# Designing a minibinder against an actinomycete protein, swap by swap

Our target is a restriction endonuclease domain-containing protein from Actinomycetes.

Target sequence: MSITSPSSTLHDTAVRQIARSMFSFANGEVYPGLINPTWGTYTNVAGEQNMPVHHRWEGTLWPDIVMVDTERANSPRLIVEVETEETINETTLDRVWKLDMDECPIFYLFVPAGTATKAAELLLKFRGMCKIPRALYTYEFDDLYNVVVTPV

Starting binder sequence: MRSRVLNGGRRRRRPSRRASRRIVRYVRRLQRSYGNLTAAELLILVAAEFGHVIDADDFREILREASR

Predicted complex (target, then binder):
């Protein structure tokens, strides 16, 4: 992937909008007996890597979006990846998605509109005994550059 | 409600009766598929799927209804 690609800029925009709108509900909120205010959602976009995830064997991961419990050693509670057309492939499945799913209880995947079938087929190749909730969405931009997401 | 425009902030609100039924059905599906999800994990999944924040008492009522 070229670092000057327009899809890289749109990718980072989508990451920020998805994180803010869908996954930041716990930031500073108190849910007695459920979620503490010390939970937080962080993004890892180009030029600003904010929250790593430690993989037991493969080292440091930088998921696009991660929700952690900061009172429990930044234990990941959710990982989200946002892909471009160019990154939907077996290498990404093996080196990114599988590793993310090893280290979190919940995984979300967002892929460009029109690529859902390819992404779904790749996710079916992950047939291990680890059964965590996972979701697949498509995303695209409307005329005002708002992200529009659709569950698959 | 297939597509969702992401342009708003998060607000706590009480779900409508129809929305509550949809959330209960979703929680039941999750429990059938995964078995051992915590209440916090269910809240995360519900908040993400339905696009809003449900207060703790309303969410506990949803969990009670889903377990019936």
């Amino acid at each position: 992937m070229s670092i000057t690609s327009p899809s890289s800029t749109l990718h980072d925009t989508a990451v920020r909008q998805i994180a803010r709108s869908m996954f930041s509900f716990a930031n500073g909120e108190v849910y007695p007996g459920l979620i503490n205010p010390t939970w937080g959602t962080y993004t890892n976009v180009a030029g600003e890597q904010n929250m790593p995830v430690h993989h037991r064997w493969e080292g440091t991961l930088w998921p696009d979006i991660v929700m952690v419990d900061t009172e429990r050693a930044n234990s990941p509670r959710l990982i989200v990846e946002v892909e471009t057309e160019e990154t939907i492939n077996e290498t990404t499945l093996d080196r990114v998605w599988k590793l993310d799913m090893d280290e979190c209880p919940i995984f979300y995947l967002f892929v460009p509109a029109g690529t859902a079938t390819k992404a779904a087929e790749l996710l079916l190749k992950f047939r291990g005994m680890c059964k965590i909730p996972r979701a697949l969405y498509t995303y695209e931009f409307d005329d005002l550059y708002n992200v529009v997401v659709t569950p698959v | 409600m297939r597509s969702r425009v992401l342009n708003g902030g998060r607000r706590r609100r009480r779900p409508s009766r129809r929305a509550s039924r949809r959330i209960v059905r979703y929680v039941r599906r999750l429990q059938r598929s995964y078995g051992n999800l915590t209440a916090a994990e269910l809240l995360i999944l519900v908040a993400a799927e339905f696009g809003h924040v449900i207060d703790a008492d309303d969410f506990r009522e949803i969990l009670r209804e889903a377990s019936r």

Every structure and outcome here is a computer prediction, and none is a measurement.

## Round 1: R10L and I44T

We begin with two binder swaps, R10L in the N-terminal loop and I44T in helix 2. Predicted binding is improved over the starting design.

R10 touches only the target's F25. Leucine also reaches S21, M22 and F23, and its backbone hydrogen-bonds to that of target R20. The smaller T44 keeps target W39 and M67 but gives up F25 and I106. Leucine plausibly suits its largely hydrophobic patch better than arginine, though we cannot separate the swaps. Both go forward in what we will call the current lead.

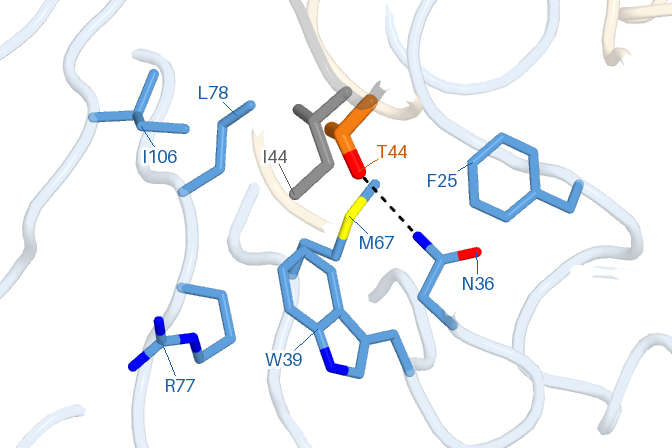
I44T near target W39, M67 and I106, with the old side chain gray, the new one orange and target residues blue. The close-ups each come from a single predicted structure, whose polar contacts are dashed; the discussion ignores those that don't recur across predictions.

## Round 2: R4M and V53M

Now two loop positions become methionine, through R4M and V53M. This variant scores far below the current lead.

M4 preserves the backbone hydrogen bond to target V149 and adds packing against M22 and V149. M53 stays with target Y31 but exchanges F25 and L34 for the charged E29, while binder L10 loses target F23. Those hydrophobic losses may outweigh the gains.

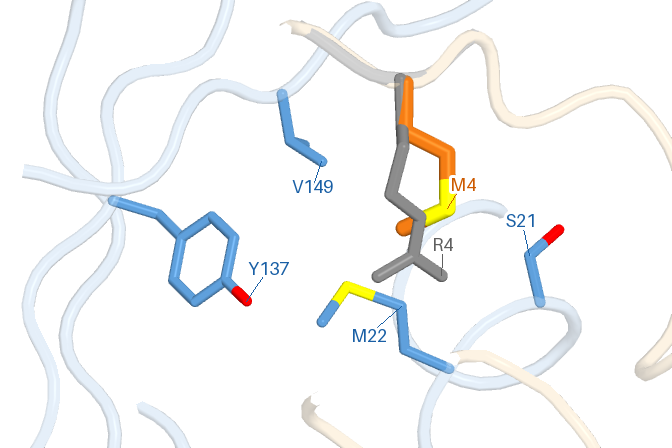
R4M beside target M22, Y137 and V149.

## Round 3: Y34Q and E41I

Next come Y34Q in helix 1 and E41I in helix 2. Together they are predicted to be very damaging.

In the current lead, Y34 rests against target I132 and P133, and E41 forms a salt bridge with target R77 while touching I106. The swaps remove an aromatic ring and a negative charge. Either could matter, but the variant cannot be placed reliably, so we have no new contacts to read.

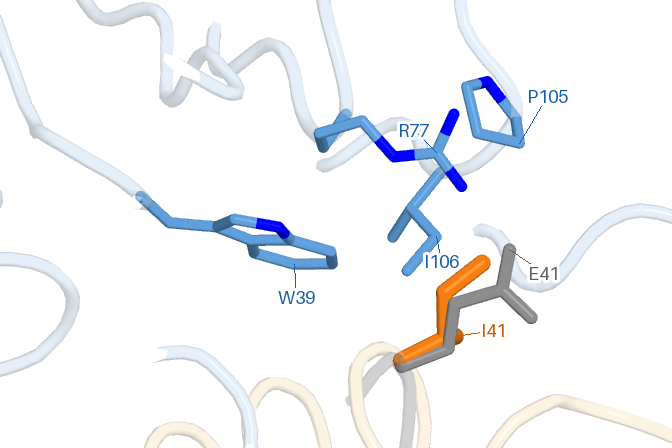
E41I near target R77 and I106, with the variant laid onto the earlier pose.

## Round 4: R4K and A48Y

What about R4K in the loop with A48Y in helix 2? Predicted binding is sharply reduced.

No dependable arrangement of the complex emerges. Lysine keeps the charge of R4, which holds target V149 through its backbone. The more drastic change is at A48, whose methyl group sits against target F23 and Y108. We can suspect that tyrosine lacks room there.

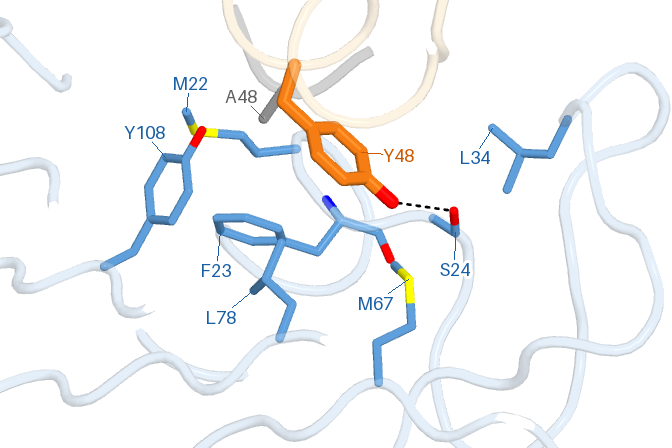
A48Y among target F23, M67, L78 and Y108.

## Round 5: R4L and E41D

Here R4L is paired with E41D, and the pair is predicted to be very harmful.

L4 retains the backbone bond to target V149. D41 still forms the salt bridge with target R77 but, being a carbon shorter, no longer touches I106. Binder L10 also loses target F23, and binder T44 loses target M67. Preserving the polar links is apparently insufficient.

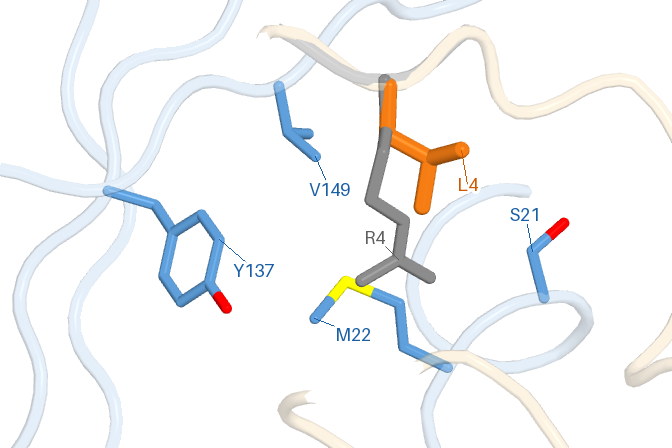
R4L with target S21, M22 and V149.

## Round 6: L6A and Y34W

We shrink a loop residue with L6A and enlarge a helix 1 residue with Y34W. The result scores far below the current lead.

L6 nestles among target Q17, I18, S21, M22, V147 and V149, a space alanine could hardly fill. Tryptophan might also fit poorly against target I132 and P133. These are inferences from the old contacts, since the variant's position is uncertain.

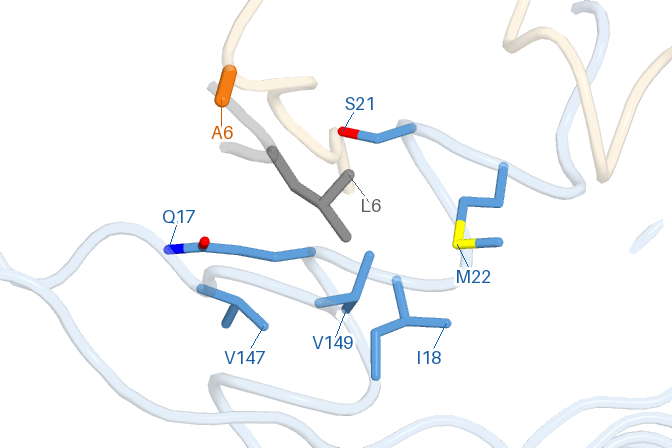
L6A among target I18, M22, V147 and V149, with the variant laid onto the earlier pose.

## Round 7: S3M and L43R

With S3M near the N-terminus and L43R in helix 2, predicted binding is greatly reduced.

Serine's hydrogen bond to target T150 gives way to a methionine contact with V148. R43 keeps target L34, adds I35 and hydrogen-bonds to the G33 backbone. Meanwhile, binder V53 loses target F25. Notice that new contacts need not mean progress: those lost at T150 and F25 may be worth more.

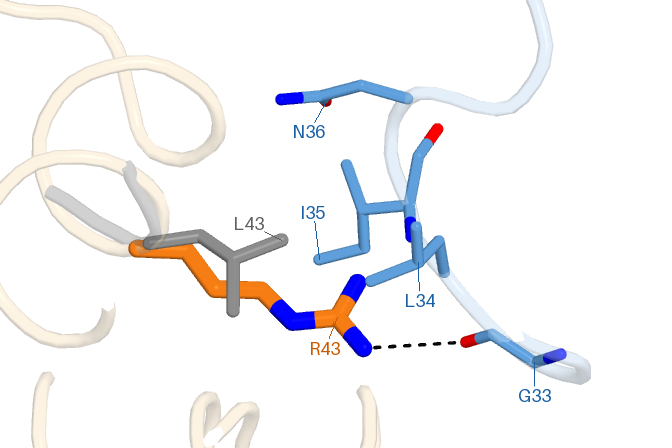
L43R alongside target G33, L34 and I35.

## Round 8: R4M and A40F

R4M returns, this time with A40F in helix 2. The combination is predicted to be highly damaging.

A40 touches target W39, and phenylalanine extends that to A26 and M67. M4 again lies against target V149. Farther away, however, binder L10 loses target F23, and binder E49 loses its hydrogen bond to target Y137. Perhaps accommodating the ring shifts the rest of the binder.

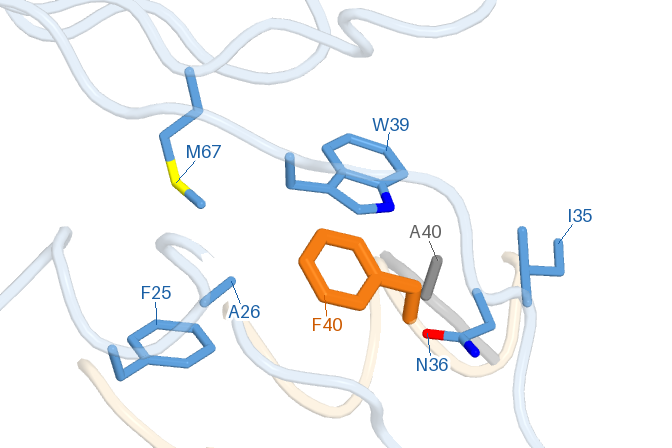
A40F near target A26, W39 and M67.

## Round 9: L6R and T44M

Consider L6R in the loop and T44M in helix 2. This design scores far below the current lead.

Its placement is too uncertain to interpret, so we reason from the old contacts. Arginine brings a charge to where leucine meets target I18, M22, V147 and V149, which is probably costly. Methionine also lengthens the side chain facing target W39 and M67, with an effect we cannot isolate.

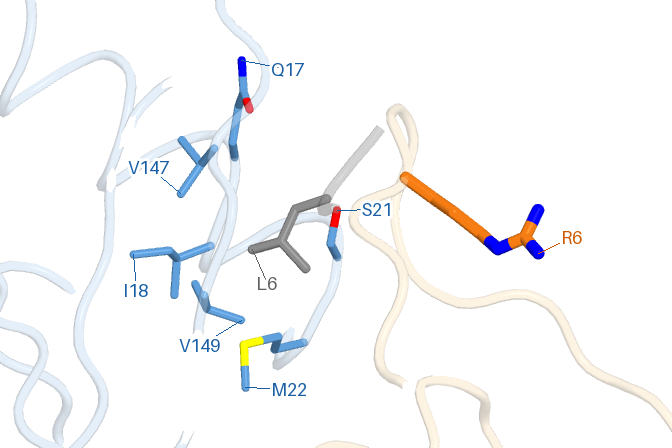
L6R near target I18, M22 and V149, with the variant laid onto the earlier pose.

## Round 10: L10H and A47Q

L10H and A47Q put polar side chains in the loop and helix 2. Predicted binding is strongly reduced.

Histidine keeps only target F25, losing leucine's contacts with S21, M22 and F23 and the backbone bond to R20. Q47 leans on target F25, which alanine only grazes. Position 10 now looks much as it did with arginine, supporting the idea that this patch prefers leucine.

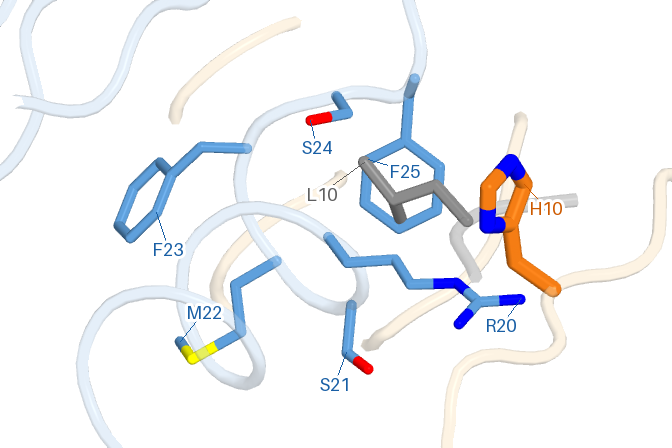
L10H beside the target stretch from R20 to F25.

## Round 11: L6Y and E41D

Now L6Y accompanies E41D, and the two are predicted to be very harmful.

Tyrosine leaves leucine's site and only brushes target R20, S24 and N27. The backbone bond to target V147 disappears, as do the hydrogen bonds from binder S3, R4 and G8 to target T150, V149 and S21. D41 keeps both target R77 and I106 this time, so suspicion falls on a ring too bulky to anchor the loop.

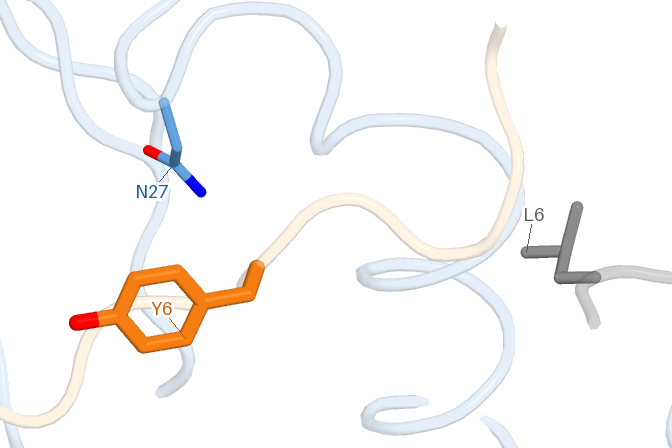
L6Y near target N27, with the old binder laid onto the new pose.

## Round 12: R4A and L10Q

Both R4A and L10Q lie in the N-terminal loop. With them, the binder scores far below the current lead.

A4 maintains the backbone bond to target V149. Q10 touches target S21, M22 and F25 and hydrogen-bonds to the backbones of M22, S24 and F25, but loses F23 and the bond to R20. Polar groups must shed water to bind, so the new bonds may not repay the lost packing.

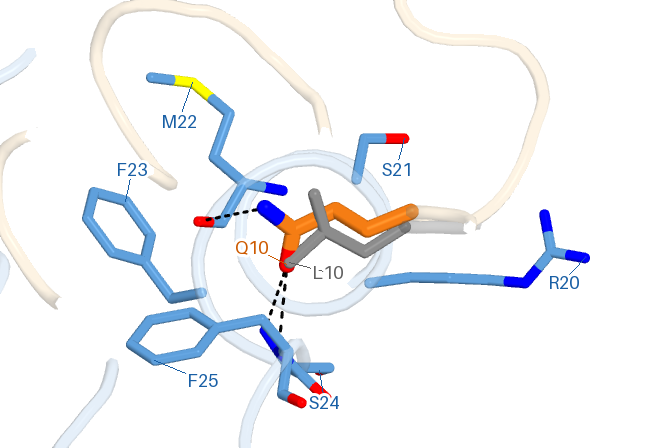
L10Q with target M22, F23, S24 and F25.

## Round 13: V5I and Y34N

We turn to V5I in the loop and Y34N in helix 1. Predicted binding is reduced by a wide margin.

Isoleucine touches target N146 just as valine does. Asparagine, however, only skims target K131, I132 and P133, whereas tyrosine rests against the latter two. Losing the ring's broad surface is the likelier explanation.

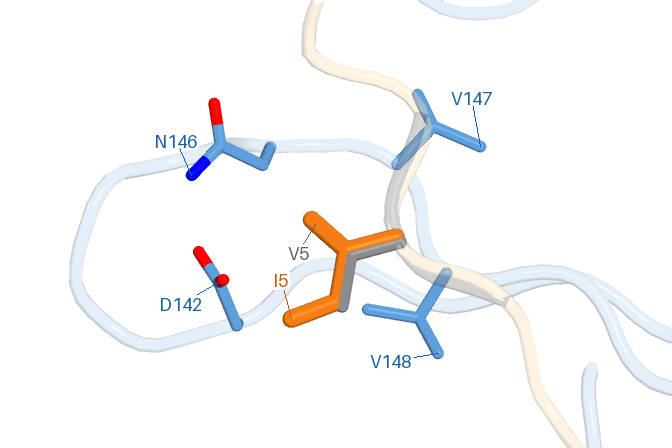
V5I near target D142, N146 and V148.

## Round 14: G9P and L45I

Next are G9P in the loop and L45I in helix 2. This variant scores above the current lead.

Proline settles against target R20, which glycine scarcely reaches. I45 keeps target I106 and P133 but releases Y108, and binder E49 gains packing against target Y137. Proline restricts the backbone and may steady the loop beside binder L10, although either swap could be responsible. Both join the current lead.

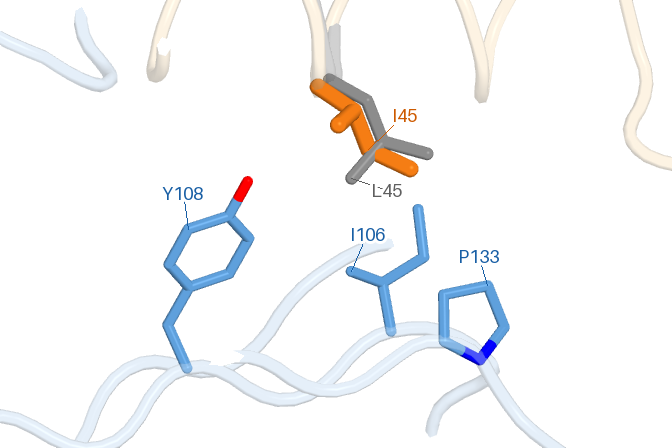
L45I among target I106, Y108 and P133.

## Round 15: A47V and A56E

Two alanines change, with A47V in helix 2 and A56E in helix 3. The pair is predicted to be harmful relative to the current lead.

Valine makes fuller contact with target F25. Glutamate, though, loses alanine's backbone bond to target G33 and most of its contact with L34, perhaps because a long, charged side chain fits poorly there. Elsewhere, binder L10 and T44 lose their hydrogen bonds to target R20 and N36.

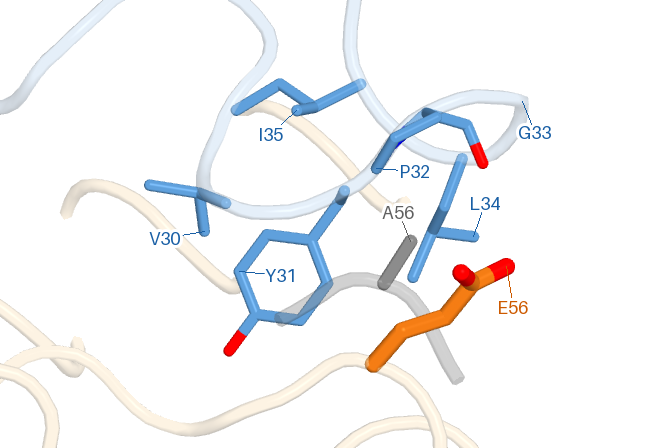
A56E beside target P32, G33 and L34.

## Round 16: P9E and E49N

Take P9E in the loop together with E49N in helix 2. Predicted binding is greatly reduced.

E9 still touches target R20. N49 still hydrogen-bonds to target Y108 and Y137, though its packing against Y137 is gone, and binder R12 loses target L34. These modest changes do not readily explain so large a drop. Losing proline's rigidity may contribute.

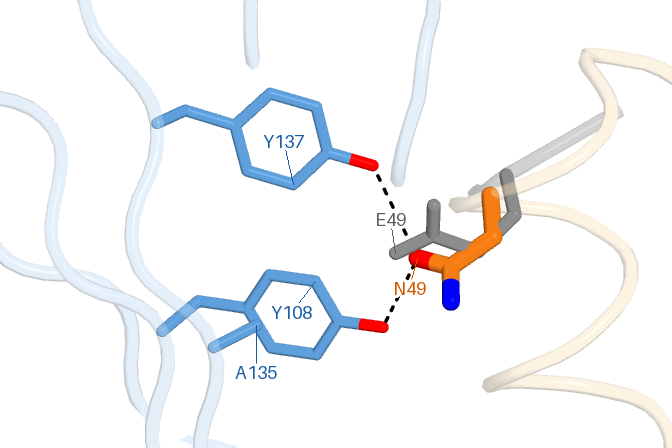
E49N near target Y108, A135 and Y137.

## Round 17: S3P and R4F

The neighboring loop swaps S3P and R4F are predicted to be severely damaging.

Proline lacks serine's hydroxyl, and the hydrogen bond to target T150 vanishes. F4 keeps the backbone bond to target V149 and adds packing against Y137 and V149. Yet binder L10 loses target F23, F25 and its bond to R20, suggesting that changes near the terminus can unseat the loop farther along.

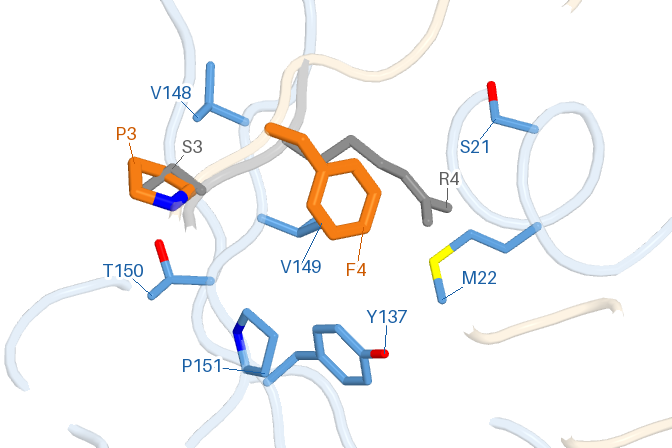
S3P and R4F with target Y137, V149 and T150.

## Round 18: V5Q and E41Y

Here we have V5Q in the loop and E41Y in helix 2. The design scores far below the current lead.

Glutamine replaces the valine beside target N146, and tyrosine removes the charge that pairs with target R77. As with E41I, no trustworthy placement emerges. That fits a role for the salt bridge, although V5Q may share the blame.

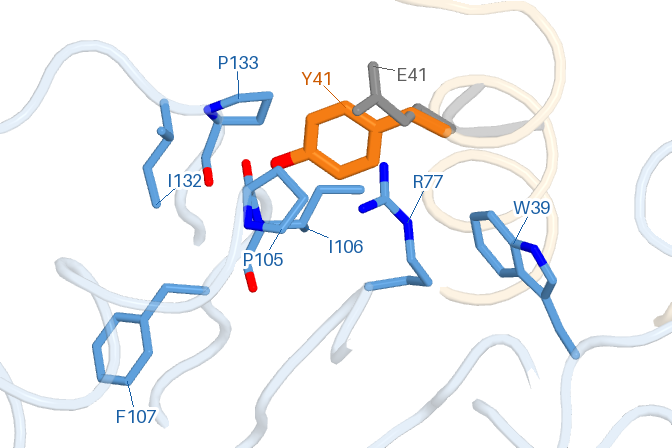
E41Y near target W39, R77 and I106, with the variant laid onto the earlier pose.

## What this target wants from a binder

The best design overall comes from round 14 and carries G9P, R10L, I44T and L45I.

Final sequence: MRSRVLNGPLRRRRPSRRASRRIVRYVRRLQRSYGNLTAAELLTIVAAEFGHVIDADDFREILREASR

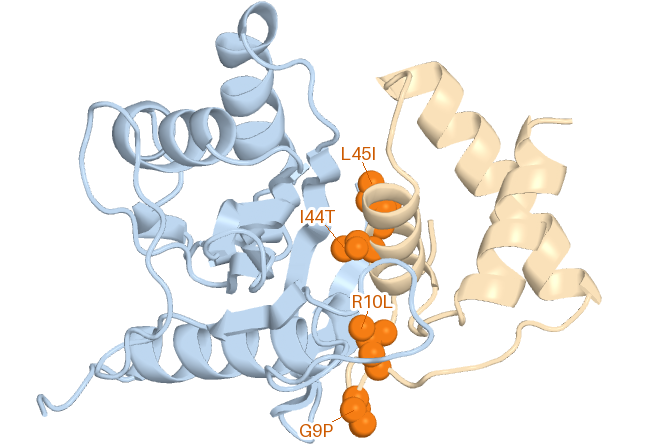
The final complex, with the target pale blue, the binder pale orange and the side chains changed from the start as orange spheres.

Because the swaps come in pairs, preferences at single positions remain inferences. In the binder's N-terminal loop, the predictions favor leucine anchors: L6 against target I18, M22 and V149, and L10 against target M22, F23 and F25. Around them, they favor serine at 3 bonding to target T150, proline at 9 beside target R20, and backbone bonds to target V147 and V149. Arginine is the safest choice at 4, since every design replacing it falls behind, though its contacts do not tell us why.

Along the binder's helices, the predictions favor tyrosine at 34 against target I132 and P133, and glutamates at 41, facing target R77, and 49, facing target Y108 and Y137. Compact side chains complete the surface: alanine at 40, 48 and 56, threonine at 44, isoleucine at 45 and valine at loop position 53.

The predictions argue against tiny, charged or aromatic residues at binder position 6, polar ones at 10, uncharged ones at 41, and bulk in place of those alanines. Above all, they favor preserving the existing fit, because designs that gain a local contact while loosening the binder's hold on target F23 or F25 repeatedly score below the current lead.